# Tuning an antibody Fv against XisI

An arginine stands out from one loop of XisI, a protein from Bacteroidota, and the starting antibody surrounds it with acidic and polar light-chain residues. The heavy chain covers the rest of that loop and an acidic helix beside it.

Target sequence: MAKALKYEKAIINFLNEYSQIKPYGFKNVNNQVIIDKKNQHYQLIRVGWHERKHVHYAVFHFDIIDGKIWIQQNRTDRPVVDELVELGIPEKDIVVACFTPVEMPEQAAA

Starting Fv: VH: QVQLVESGPGRVKPSQTLSLTCTVSGDSISNGGYSQNWIRQPAGKELEWIGRISHKGYTSYNPSLKSRVTISVDRSKNEFSLTLNSVTAADTAVYFCGRSFDDGSFAYWGQGTLVTVSS VL: AIQMTQSPSTLSASVGDRVTITCRASQDIDLQLAWYQQKPGKAPKLLIYDASNLESGVPTRFSGSGSGTEFTLTISSLQPDDFASYYCQQGSYYSTFGRGTKVEIK

Modelled complex:
């Protein structure tokens, strides 16, 4: 479906662009983009070691659920909603799910 | 070495507009790893975040100030600016520019500039 | 808007004391918490980012802990240079600071 492919392309392009930004203060930590197209899960994670601390966490986590983009994680100050809208995604198709509890449809849990 | 320097008038009359500029050296304000911020502190009081502008020009403002504040960039000068309308004595404070990474922490601060609102 | 409740507002201590400052967020902020030191007439200085990561050049007597809604800054053995004000800050979409803790000489 052209709508779902458009949303997926926008998410992947955003994550790939962001992955080029080196994390502040971390010398041995990299951004990794993880794409599960089949189940429509898209992440950017930070992985590595800061001194003796193991670093492994999601910076961004997006899902596509029932034709909408779910922002499951945004550990940044980036205004992701505004950035997606600029890319042509209607705000009504964007769910901010990382600040307060939001009920997920059953199939998104796969 | 990244440095931030605030500039602007030290005194503004009540009901008028406060305008400040922060000049960034040692890195581009277009660097996608960072956002540019304004923070203020009235004498002897707490730090108050005013707002932020991303490398792409998207702004976020403290809801208590949103109706009066504008933050903008001048990429050719590597500067960003604060405009605060309709000032009162309560807006007297030291104003800092600050540079945040994506976790929102401010590793870079200007020295601060005192702005006094008085007739 | 996420409110940051910092305690105590003022703390009297002697050189060598262990000092603990707490900060509570009104909602889960995971690890997105920073601590700053500020001396009179100066800009704040970043001490701790991401709740527990020590900023380069900051003495190891400073440490941060916590996650979710409750966070702690600890100074293991207070030094003369540590008498200052301390602020917590969450850095999500709308950044907010705690009201500060002034650490004074006893």
């Amino acid at each position: 479906m052209a709508k779902a492919l458009k949303y997926e392309k926008a998410i992947i392009n955003f994550l790939n662009e962001y992955s080029q930004i080196k994390p502040y203060g971390f010398k041995n930590v990299n951004n990794q983009v993880i794409i599960d197209k089949k189940n429509q899960h898209y992440q950017l994670i930070r992985v590595g070691w800061h001194e003796r601390k193991h670093v492994h966490y999601a910076v961004f986590h997006f899902d596509i659920i029932d034709g909408k983009i779910w922002i499951q994680q945004n550990r940044t100050d980036r205004p992701v909603v505004d950035e997606l809208v600029e890319l042509g995604i209607p705000e009504k198709d964007i769910v901010v799910a990382c600040f307060t509890p939001v009920e997920m449809p059953e199939q998104a849990a796969a | 070495q990244v440095q931030l320097v605030e500039s602007g008038p030290g005194r503004v009359k009540p009901s008028q507009t406060l305008s400040l500029t922060c000049t960034v050296s040692g890195d581009s304000i277009s660097n996608g790893g960072y956002s540019q911020n304004w923070i203020r502190q009235p004498a002897g009081k707490e730090l108050e975040w005013i707002g932020r502008i991303s490398h792409k020009g998207y702004t976020s403002y403290n809801p208590s100030l949103k109706s009066r504040v504008t933050i903008s960039v001048d990429r050719s000068k590597n500067e960003f600016s604060l405009t605060l309308n309709s000032v009162t004595a309560a807006d007297t404070a030291v104003y800092f520019c600050g540079r945040s990474f994506d976790d929102g922490s401010f590793a870079y601060w200007g020295q601060g500039t005192l702005v006094t609102v008085s007739s | 808007a996420i409110q940051m409740t910092q305690s105590p507002s003022t703390l009297s201590a002697s050189v060598g004391d262990r000092v603990t400052i707490t900060c509570r967020a009104s909602q889960d902020i995971d690890l997105q918490l920073a601590w700053y030191q500020q001396k009179p007439g100066k800009a704040p200085k970043l001490l701790i980012y991401d709740a527990s990561n020590l900023e380069s050049g900051v003495p190891t007597r400073f440490s941060g802990s916590g996650s979710g809604t409750e966070f702690t800054l600890t100074i293991s053995s207070l030094q003369p240079d540590d008498f200052a004000s301390y602020y917590c800050q969450q850095g999500s979409y709308y950044s907010t600071f705690g009201r500060g803790t002034k650490v004074e000489i006893k």

That arginine is target Arg75; numbering runs sequentially along each chain, with no antibody scheme. All structures and outcomes here come from computation, not from experiment. Each candidate is built on the best design so far, the reference, and judged against it.

## 1. Heavy Asp102Glu and light Ser92Ala

Heavy Asp102, in CDR-H3, forms a salt bridge with target Arg46, hydrogen-bonds to Tyr18 and the Asp77 backbone, and rests against Thr76. Light Ser92, in CDR-L3, grazes target Asp77.

The candidate ranks about the same, so the reference stays. Glutamate keeps these polar bonds and alanine makes no steady contact, which suggests the site accepts either length of acid.

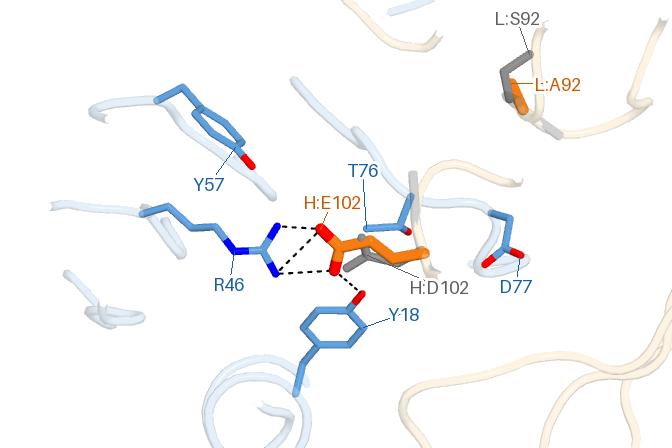
Heavy Asp102Glu and light Ser92Ala, with old side chains gray, new ones orange, and target Tyr18, Arg46, Tyr57, Thr76 and Asp77 blue. Throughout, dashed lines are the polar contacts of just the one model drawn; the text counts only contacts that most of the models share.

## 2. Heavy Tyr58Phe and light Asp30Asn

Heavy Tyr58, in CDR-H2, lies across target Pro79, Asp82, Glu83 and Glu86, hydrogen-bonding to the last. Light Asp30, in CDR-L1, forms a salt bridge with target Arg75.

This pair ranks better and becomes the reference. Phenylalanine covers the same patch without the hydrogen bond, and asparagine leans on Arg75 without the charge. One or both lost bonds may not have repaid the cost of shedding water, but the mutations cannot be separated.

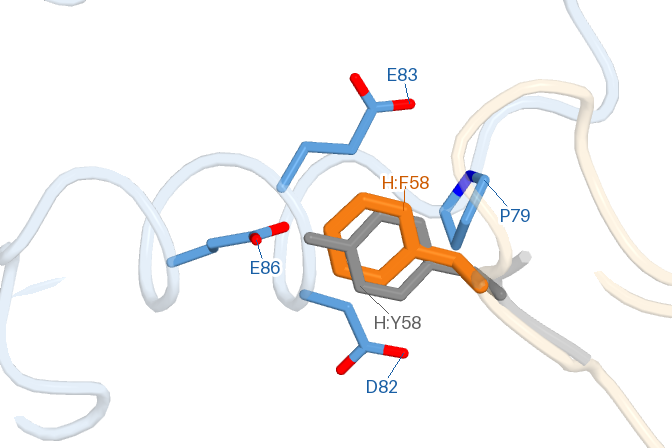
Heavy Tyr58Phe with target Pro79, Asp82, Glu83 and Glu86.

## 3. Heavy Gly32Tyr

Heavy Gly32, in CDR-H1, only brushes target Ile21 and Arg78. Tyrosine leaves the ranking essentially unchanged and is not kept. The ring merely skims target Gln20 and Ile21, apparently finding little to settle against.

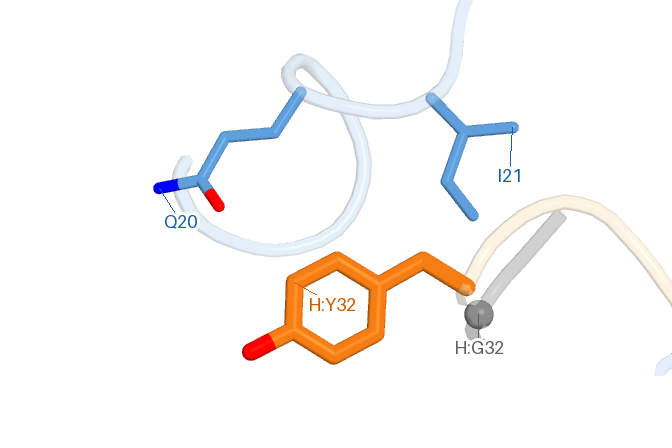
Heavy Gly32Tyr with target Gln20 and Ile21.

## 4. Light Asn53Ser and Gly91Leu

Light Asn53, in CDR-L2, sits against target Phe26 and His50 and hydrogen-bonds to Lys53. Light Gly91, in CDR-L3, just reaches target Thr76 and Asp77.

The result ranks worse and is dropped. Serine retains only a faint touch on target Lys53, and leucine finds no steady partner. Losing the asparagine's contacts is the likelier cause, though the leucine may contribute.

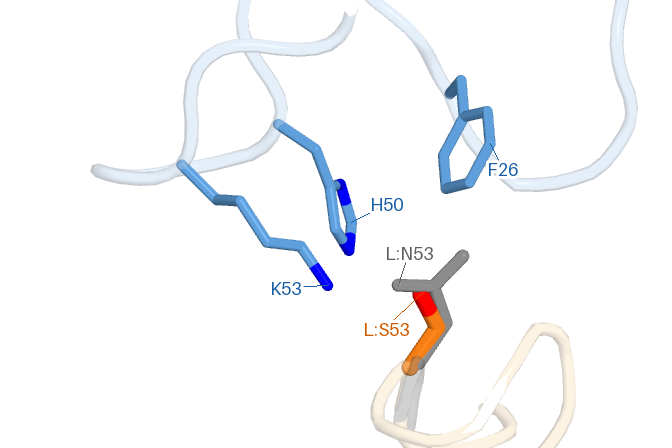
Light Asn53Ser with target Phe26, His50 and Lys53.

## 5. Light Leu31Thr

Light Leu31, in CDR-L1, makes only glancing contact with target Arg75. With threonine the design ranks better, and the mutation is carried forward. The new residue hydrogen-bonds to Arg75. A small side chain bearing an oxygen probably suits the guanidinium group better than a hydrocarbon does.

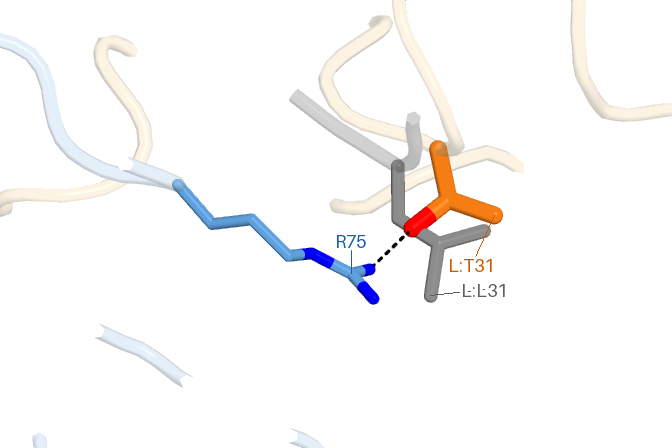
Light Leu31Thr with target Arg75.

## 6. Heavy Tyr108Leu and light Gln32Glu

Heavy Tyr108, in CDR-H3, has no steady target contact, while light Gln32, in CDR-L1, lies against target Arg75.

Together they rank worse, and neither is kept. Glutamate still touches Arg75 but forms no salt bridge, leucine stays off the target, and light Tyr93 moves from target Pro79 to Phe99. An unpaired charge or poorer support for CDR-H3 could be responsible.

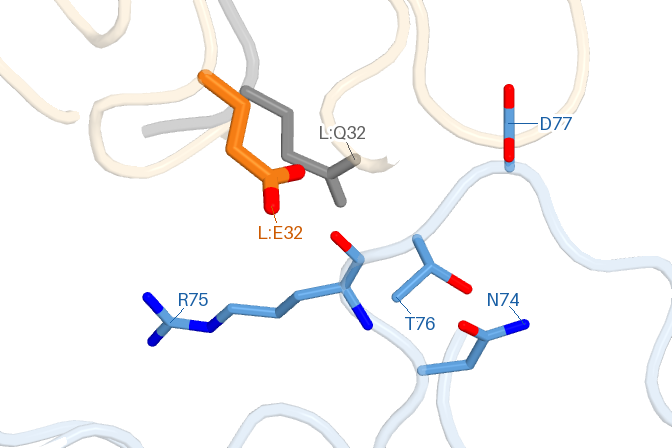
Light Gln32Glu with target Asn74, Arg75, Thr76 and Asp77.

## 7. Light Gly91Arg

Light Gly91 scarcely reaches target Asp77. The arginine version ranks level with the reference, which stands. Arginine makes no steady target contact, so its charge seems to go unused. Contacts appear elsewhere, including a salt bridge from light Asp50 to target Arg75, without evident benefit.

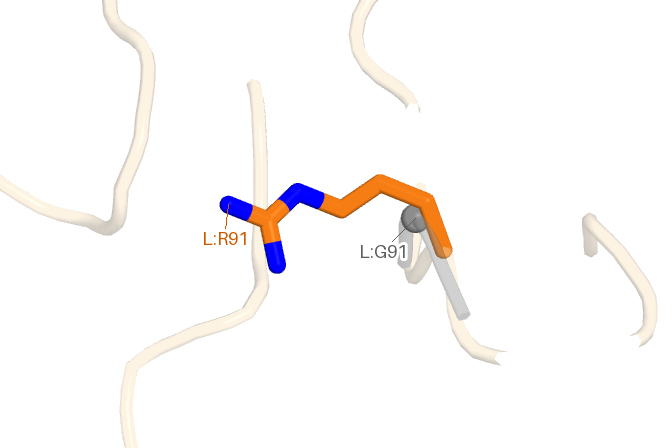
Light Gly91Arg, with no target residue near enough to draw.

## 8. Heavy Gly33Asp and light Tyr49Thr

Heavy Gly33, in CDR-H1, brushes target Ile21, and light Tyr49, in the framework, lightly touches target Phe26 and His50.

This candidate ranks worse and is set aside. Aspartate still only grazes Ile21, while threonine meets target Tyr24. Light Asp50 gains contacts with target Phe26 and Lys53, but light Thr31 loses its bond to Arg75 and light Tyr93 leaves Pro79. Either mutation may have shifted how the Fv sits.

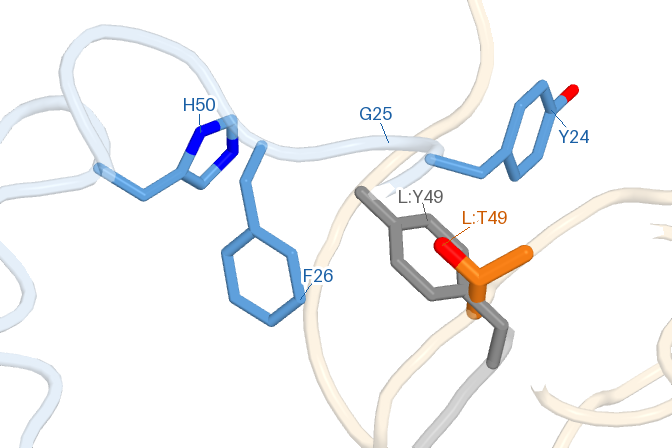
Light Tyr49Thr with target Tyr24, Gly25, Phe26 and His50.

## 9. Heavy Phe58Leu and light Ser92Ala

Heavy Phe58 covers target Pro79, Asp82, Glu83 and Glu86, and light Ser92 skims target Thr76 and Asp77.

The ranking hardly moves, so the reference holds. Leucine covers the same residues, and alanine has no steady contact. The patch seems to need nonpolar bulk more than an aromatic ring.

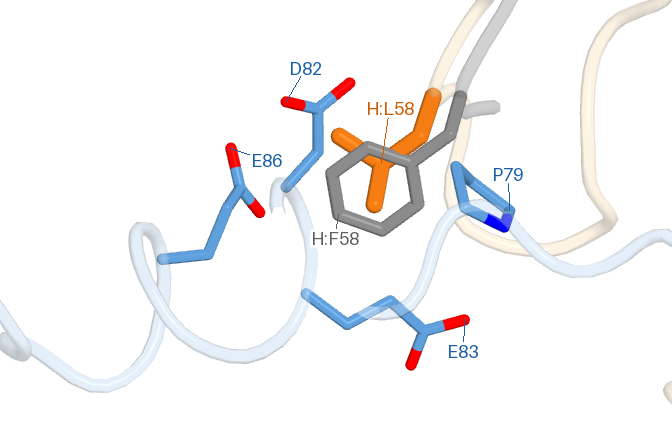
Heavy Phe58Leu with target Pro79, Asp82, Glu83 and Glu86.

## 10. Heavy Asp103Tyr

Heavy Asp103, in CDR-H3, has marginal contact with target Arg75. Tyrosine ranks about equally and is not adopted. It does reach target Phe26 and hydrogen-bond to Arg46 and Tyr57, so the contacts alone do not explain the lack of gain.

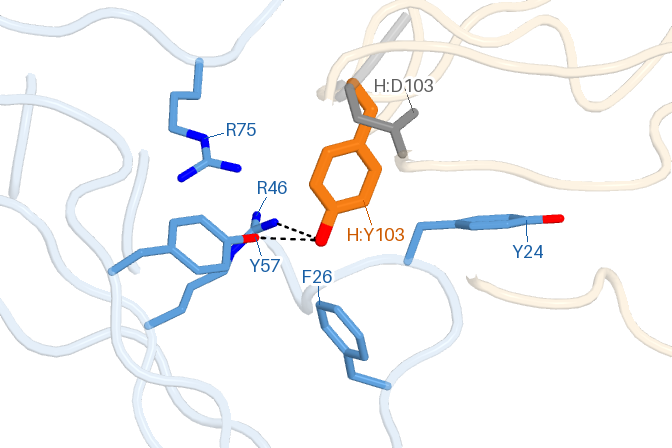
Heavy Asp103Tyr with target Tyr24, Phe26, Arg46, Tyr57 and Arg75.

## 11. Heavy Ser100Ala and Asp102Glu

In CDR-H3, heavy Ser100 hydrogen-bonds to target Asp77, while heavy Asp102 engages target Tyr18, Arg46, Thr76 and the Asp77 backbone.

The combination ranks better and takes over as the reference. Alanine only grazes Asp77, and glutamate keeps the old partners except Tyr18. Heavy Ser35 now hydrogen-bonds to Asp77, and heavy Ser54 and His55 settle against target Pro79 and Arg78, respectively. The heavy chain may therefore fit this loop more closely. Glutamate brought no gain in candidate 1, but alanine is never tested alone, so the benefit may need both.

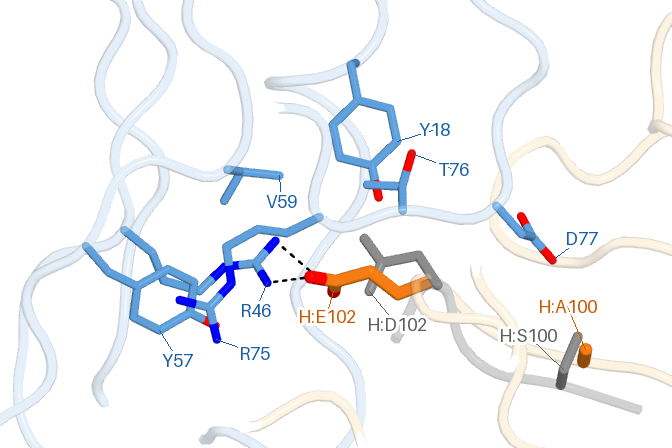
Heavy Ser100Ala and Asp102Glu with target Tyr18, Arg46, Tyr57, Val59, Arg75, Thr76 and Asp77.

## 12. Heavy Phe101Ile

Heavy Phe101, in CDR-H3, rests on target Tyr24. Isoleucine makes no real difference to the ranking, and phenylalanine stays. The branched side chain also meets Tyr24, suggesting that hydrophobic contact suffices without a ring.

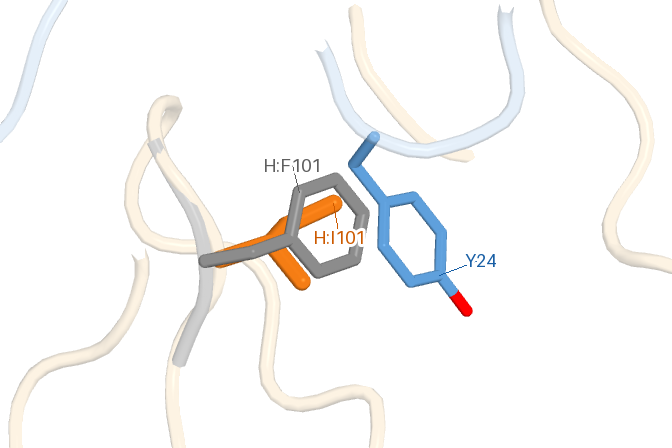
Heavy Phe101Ile with target Tyr24.

## 13. Heavy Arg52Asn

Heavy Arg52, in CDR-H2, lies against target Asp77, though without the salt bridge it had at the start. The candidate roughly ties with the reference and goes no further. Asparagine hardly reaches Asp77, so the arginine probably contributes little at this stage.

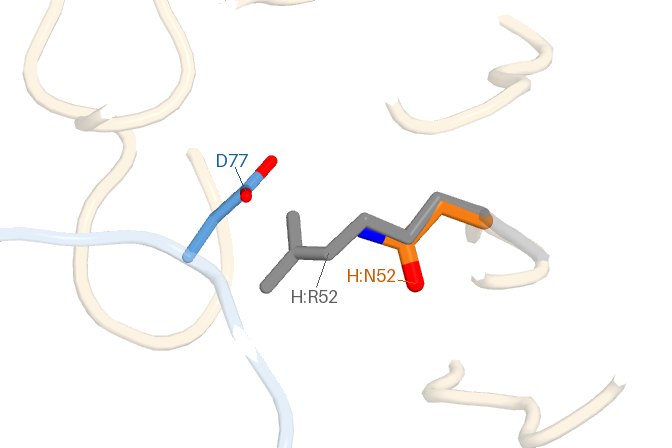
Heavy Arg52Asn with target Asp77.

## 14. Heavy His55Tyr and light Asn53Asp

Heavy His55, in CDR-H2, leans on target Arg78. Light Asn53 touches target His50 and hydrogen-bonds to target Lys53.

These mutations rank worse and are discarded. Aspartate gains a salt bridge to Lys53 but leaves His50, and tyrosine turns to target Ile21. Heavy Ser54 and Phe58 come off target Pro79, and heavy Lys56 loses its salt bridge to Glu83. A loosened CDR-H2, the lost His50 contact, or both could explain the decline.

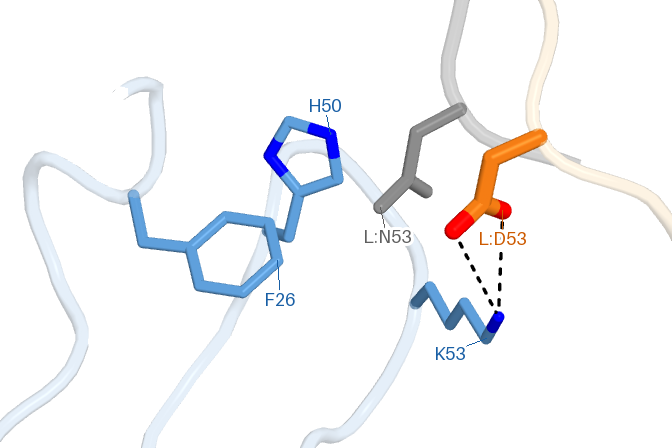
Light Asn53Asp with target Phe26, His50 and Lys53.

## 15. Heavy Ile29Val and light Ser92Ala

Heavy Ile29, in CDR-H1, makes no steady target contact, and light Ser92 brushes target Thr76 and Asp77. The ranking is much the same, and the reference remains. The contacts are unchanged too, as expected of conservative swaps at the periphery.

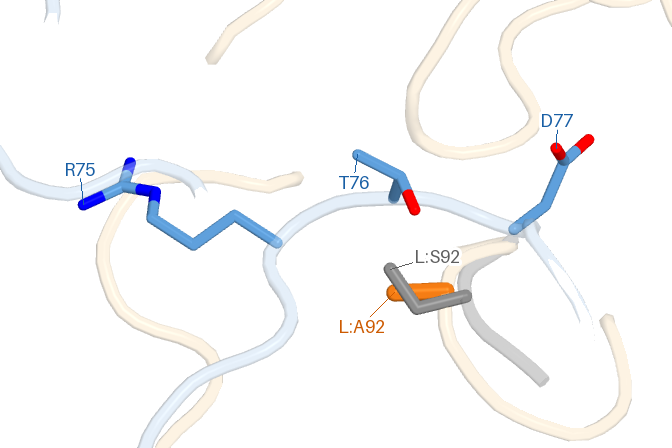
Light Ser92Ala with target Arg75, Thr76 and Asp77.

## What the predictions favor for XisI

The best design is candidate 11, which carries heavy Tyr58Phe, Ser100Ala and Asp102Glu with light Asp30Asn and Leu31Thr. It ranks far better than the start, and its interface is predicted with confidence.

Final Fv: VH: QVQLVESGPGRVKPSQTLSLTCTVSGDSISNGGYSQNWIRQPAGKELEWIGRISHKGFTSYNPSLKSRVTISVDRSKNEFSLTLNSVTAADTAVYFCGRAFEDGSFAYWGQGTLVTVSS VL: AIQMTQSPSTLSASVGDRVTITCRASQDINTQLAWYQQKPGKAPKLLIYDASNLESGVPTRFSGSGSGTEFTLTISSLQPDDFASYYCQQGSYYSTFGRGTKVEIK

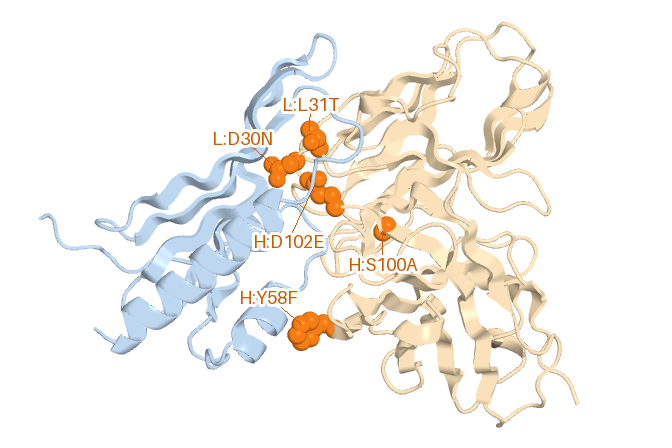
The final complex, with the target pale blue, the binder pale orange, and side chains that differ from the start as orange spheres.

The predicted interface centers on the target loop from Arg75 to Pro79. Around Arg75, the predictions favor neutral polar residues at light 30 to 32, most clearly Thr31, with light Asp50 supplying the charge. On the heavy side, they favor an acid at 102 facing target Arg46, preferably glutamate together with alanine at 100, while heavy Ser35 hydrogen-bonds to target Asp77.

Nonpolar side chains, aromatic or aliphatic, suit heavy 58 over target Pro79 and the helix, and heavy 101 against target Tyr24. Light Asn53, Tyr49 and Gln32 and heavy His55 are best left alone, although each was replaced only alongside another mutation. Avoid adding bulk or charge at the margins for its own sake, since even new hydrogen bonds and salt bridges do not reliably improve the ranking against this target.